# Comparing antibody Fv variants against the Rho-binding antiterminator

The starting design was an antibody Fv whose loops lay across the strands and N-terminus of the target, the Rho-binding antiterminator.

Target sequence: MKRLKVIIKDQFDKELIALAKVRPMNDHVLELHKSVEHIEIDDEIILPNMDLLYENPKDGKIYKLVGPFSEE

Starting design: VH: QVQLVQSGAEVKKPGSSVKVSCKASGGNFRKDIMHWVRQAPGQGLEWMGEITVAIGSTDYNQRFKGRVTITADESTSTAYMELSSLRSEDTAVYYCARSKLFTVSDYLDIWGQGTLVTVSS VL: DIVMTQTPLSLSVTPGQPASISCRSSQSLLDSNGINQLHWYLQKPGQSPQLLIYEASKRFSGVPDRFSGSGSGTDFTLKISRVEAEDVGVYYCMQSFDYPDTFGQGTKLEIK

H: and L: mark the antibody's heavy and light chains, target residues have no prefix, and each chain is numbered sequentially. Acidic antibody residues faced K2, R3 and K21, the heavy chain covered the stretch from E37 to I45, and the light chain sat around M1 to K5. Nobody measured binding here; every structure and outcome is a computed prediction.

Each round was compared with the reference, meaning the best design up to then.

## Round 1: H:D59S + H:L101N

H:D59 formed a salt bridge with K21, and H:L101 rested on I45. The variant was predicted to bind about as strongly as the reference and was not kept. Serine made no lasting contact, while asparagine lay against E40 and I45. The bridge may have been dispensable, or its loss offset.

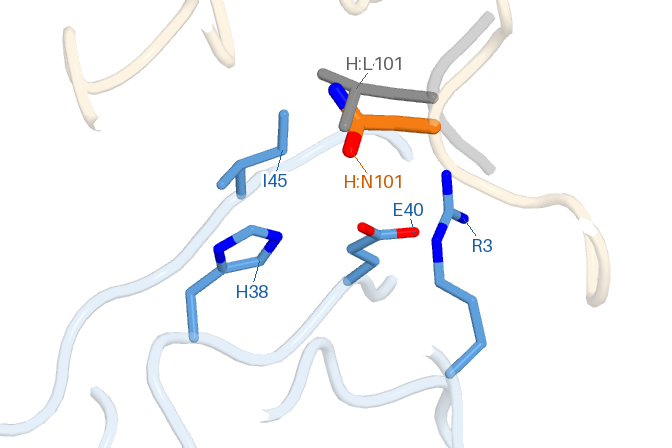
H:L101N near R3, H38, E40 and I45, with the old side chain gray, the new one orange and target residues blue. Each close-up shows one of several predicted models, with close polar atoms joined by dashes; the text counts only contacts that most of the models share.

## Round 2: H:F102Y + L:S32R

H:F102 lay against E40, D43 and E44, with a backbone hydrogen bond to E40; L:S32 grazed M1 and L4. The change was roughly neutral for modelled binding, so the reference stayed. The pose differed, however: tyrosine met I17 and F69, while arginine reached L4, D27, V29 and S35. That says little about tyrosine at the original site.

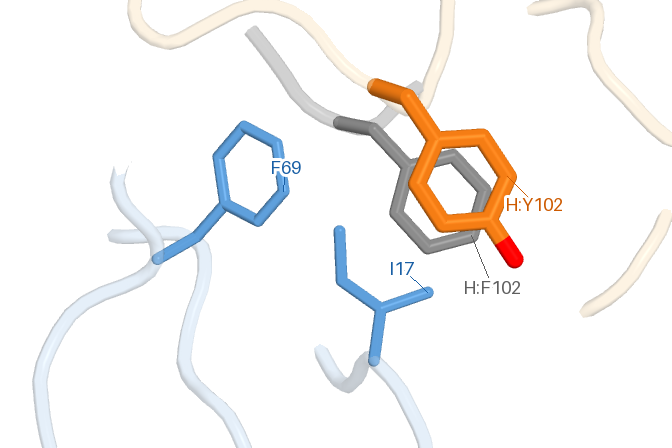
H:F102Y near I17 and F69, with the old binder overlaid on the new pose.

## Round 3: L:F97L + L:Y99D

L:F97 bonded backbone to backbone with M1, and L:Y99 touched K2 and P24. This pair weakened predicted affinity and was dropped. No reliable pose emerged, so contacts cannot explain the loss.

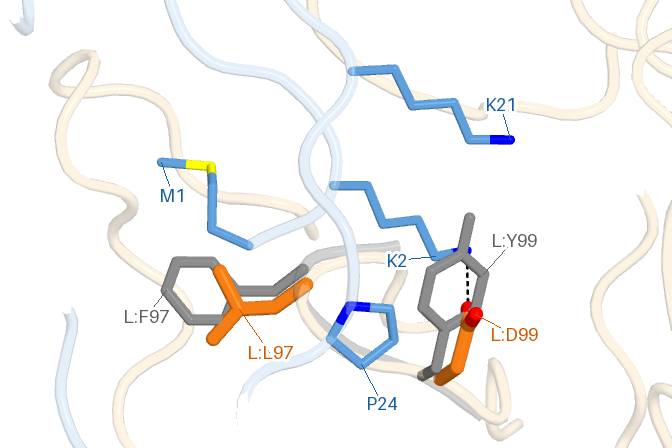
L:F97L + L:Y99D near M1, K2, K21 and P24.

## Round 4: H:T103S + L:D101S

H:T103 brushed R3 and L19, while L:D101 paired with K2. Next to the reference, the variant was expected to bind about equally well, and it was set aside. H:S103 made a backbone hydrogen bond to R3, and L:S101 had no stable partner. A new bridge from H:D59 to R23 possibly compensated.

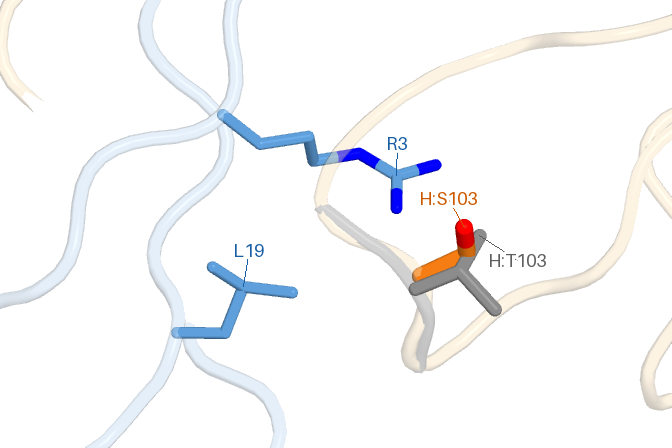
H:T103S beside R3 and L19.

## Round 5: H:K31D + H:T52L

H:K31 bridged to D43, and H:T52 hydrogen-bonded to K21. The variant was predicted to bind far less strongly than the reference and was discarded. Its pose was uncertain, though placing an acid near D43 and removing a polar partner of K21 could both be costly.

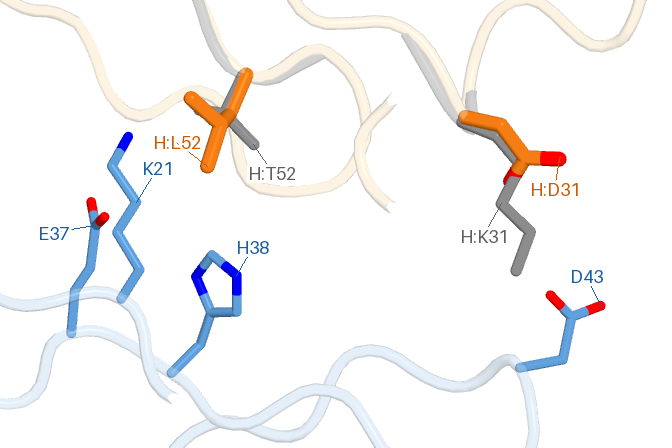
H:K31D + H:T52L overlaid on the earlier pose, near K21, E37, H38 and D43.

## Round 6: H:F102K + L:N33Q

H:F102 covered E40, D43 and E44, while L:N33 bonded to the backbone of R3 and K5. The change hurt computed binding and was dropped. Glutamine preserved those bonds and lysine bridged to D43, but L:D31 left M1. A complementary charge may have been a poor substitute for the ring's broad contact.

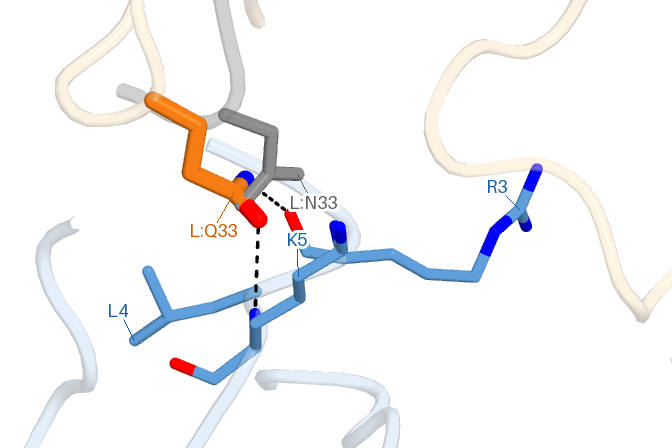
L:N33Q beside R3, L4 and K5.

## Round 7: L:D31L + L:F97Y

Both original residues met M1, L:D31 by packing and L:F97 through its backbone. The pair greatly weakened predicted affinity and was rejected. Without a trustworthy pose, disruption around the target's N-terminus is only a guess.

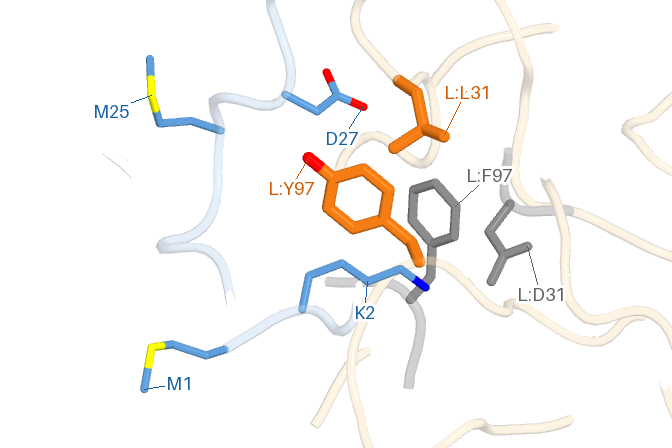
L:D31L + L:F97Y near M1, K2, M25 and D27.

## Round 8: H:T103I + L:S32L

H:T103 only skimmed R3 and L19, as L:S32 did M1 and L4. Next to the reference, this variant bound better in the prediction and took its place. Leucine settled against M1 and L4, H:I103 made a backbone hydrogen bond to R3, and L:F97 gained packing with M1, although H:E50 lost its bridge to K21. Covering the hydrophobic M1 and L4 plausibly helped, but neither replacement was tested alone.

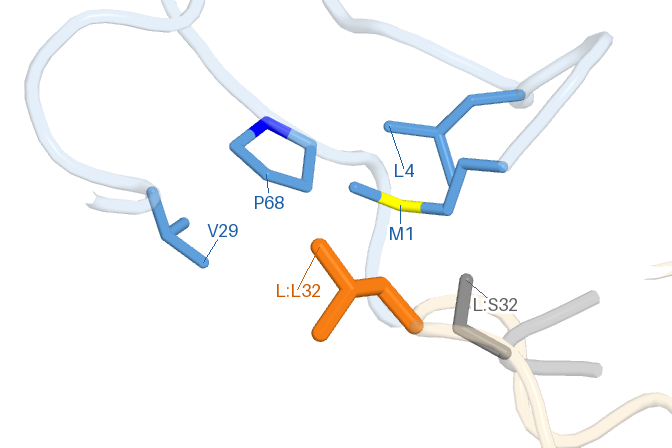
L:S32L among M1, L4, V29 and P68.

## Round 9: H:K31R + L:Y99W

H:K31 paired with D43, and L:Y99 now touched K2, K21 and P24. The variant was predicted to bind about as strongly as the reference, which stayed. Arginine held the bridge and tryptophan still met K2 and K21, suggesting that similar chemistry sufficed at both positions.

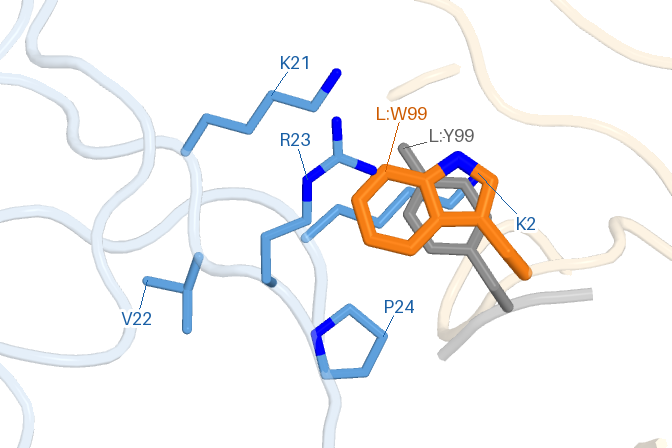
L:Y99W near K2, K21, V22, R23 and P24.

## Round 10: H:F102D + L:Y99F

H:F102 sat on E40, D43 and E44, and L:Y99 on K2, K21 and P24. The change hurt modelled binding and was not kept. Aspartate scarcely reached L19 and E40, and L:F99 lacked the K21 contact. Putting a small acid against an acidic patch was a likely cost, despite new salt bridges elsewhere.

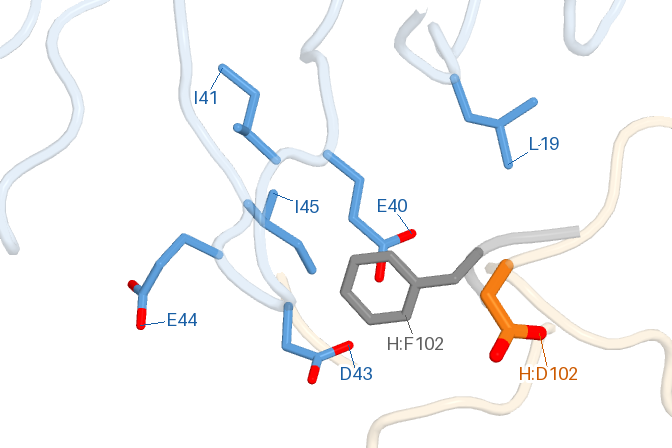
H:F102D near L19, E40, D43, E44 and I45.

## Round 11: L:N33W + L:Y99Q

In this reference, L:N33 touched L4 and K5 and bonded to the backbone of K5 and F69; L:Y99 met K2, K21 and P24. The pair sharply weakened predicted affinity and was discarded. Tryptophan spread over M1, L4, K5 and F69 but lost the K5 bond, while glutamine missed K21. Also gone were the H:D106 bridge to R3, L:L32 packing with L4 and the L:F97 bond to M1. Added bulk or the missing tyrosine may have unsettled these neighbours.

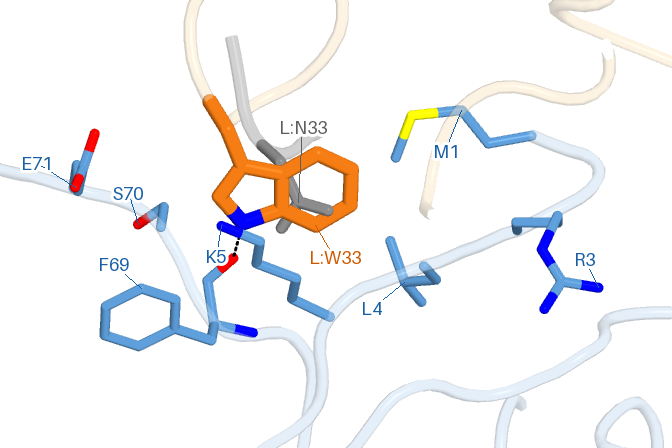
L:N33W near M1, R3, L4, K5 and F69.

## Round 12: H:K100Q + H:F102L

H:K100 grazed R3, while H:F102 spanned E40, D43 and E44. Next to the reference, the variant was expected to bind worse, and it was dropped. Glutamine made a backbone hydrogen bond to R3, but leucine kept only packing with E40. Hydrophobicity alone perhaps could not replace the flat ring.

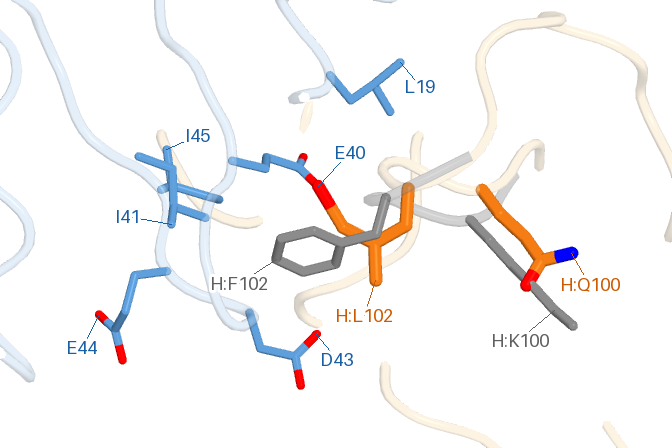
H:K100Q + H:F102L with L19, E40, D43, E44 and I45.

## Round 13: H:V104I + H:D106E

H:V104 rested on L19, and H:D106 bridged to K2 and R3. The variant was predicted to bind more strongly and became the reference. Isoleucine met K5, while glutamate kept both bridges and added one to K21. The longer acid probably reached this basic cluster more easily, though isoleucine may share the credit.

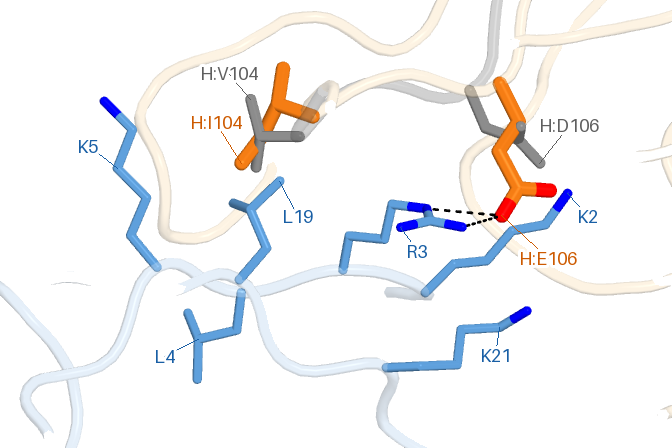
H:V104I + H:D106E near K2, R3, K5, L19 and K21.

## Round 14: H:E106D + L:Y99T

H:E106 paired with K2, R3 and K21; L:Y99 lay against both lysines and hydrogen-bonded to K21. The change badly hurt computed binding, so the reference stood. Aspartate bridged only to K2, which threonine hardly reached. Shortening both side chains likely loosened the hold on the same basic cluster.

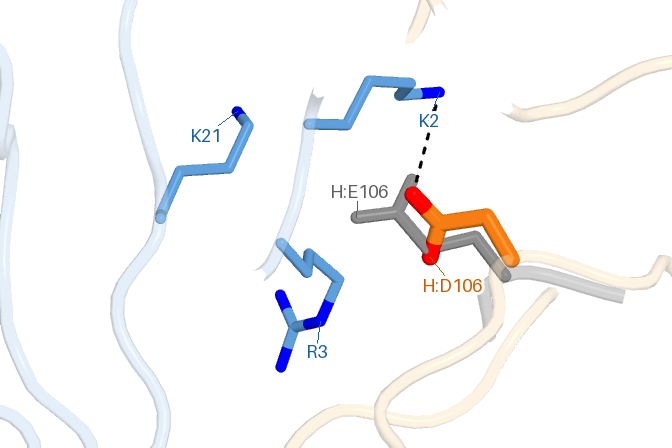
H:E106D beside K2, R3 and K21.

## Round 15: H:S57N + L:D98N

H:S57 hydrogen-bonded to E37, and L:D98 to the backbone of M1. This pair improved predicted affinity and was kept. H:N57 only brushed E37, L:N98 retained the M1 bond, and L:Y99 lost its packing with K21. These contacts do not explain the gain.

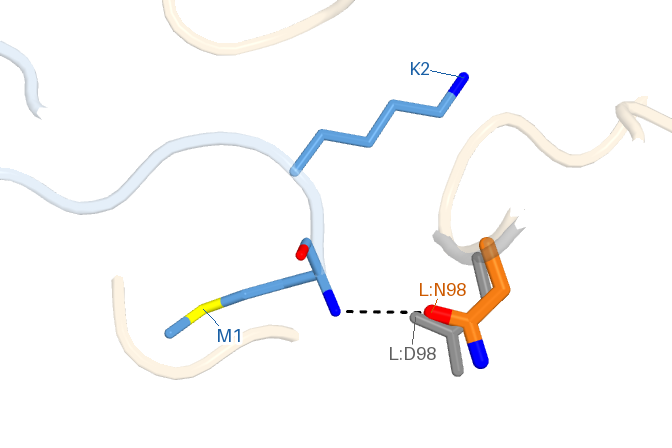
L:D98N beside M1 and K2.

## The final design and what the predictions favor

The best design carried H:S57N + H:T103I + H:V104I + H:D106E + L:S32L + L:D98N. It was predicted to bind far better than the start, with a confidently modelled interface.

Final design: VH: QVQLVQSGAEVKKPGSSVKVSCKASGGNFRKDIMHWVRQAPGQGLEWMGEITVAIGNTDYNQRFKGRVTITADESTSTAYMELSSLRSEDTAVYYCARSKLFIISEYLDIWGQGTLVTVSS VL: DIVMTQTPLSLSVTPGQPASISCRSSQSLLDLNGINQLHWYLQKPGQSPQLLIYEASKRFSGVPDRFSGSGSGTDFTLKISRVEAEDVGVYYCMQSFNYPDTFGQGTKLEIK

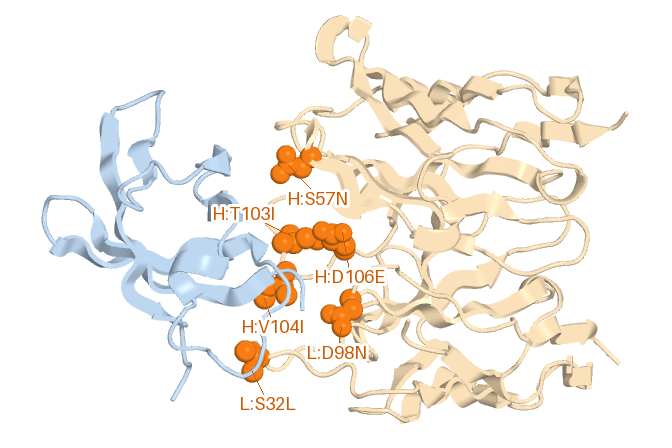
The final complex, with the target pale blue, the binder pale orange and side chains differing from the start as orange spheres.

Replacements always came in pairs, so preferences at single positions are inferences. For the target's basic K2, R3 and K21, the predictions favor a long acid at H:106 and tyrosine or tryptophan at L:99. Around M1 to K5, they favor leucine at L:32 and compact hydrogen-bonding asparagines at L:33 and L:98, with L:D31 and L:F97 retained. Along E40 to I45, they favor phenylalanine at H:102 and a positive side chain at H:31 facing D43. Isoleucines at H:103 and H:104 and asparagine at H:57 accompanied predicted gains.

The predictions argue against losing the ring at H:102 or L:99, enlarging L:33, or combining an acid at H:31 with leucine at H:52.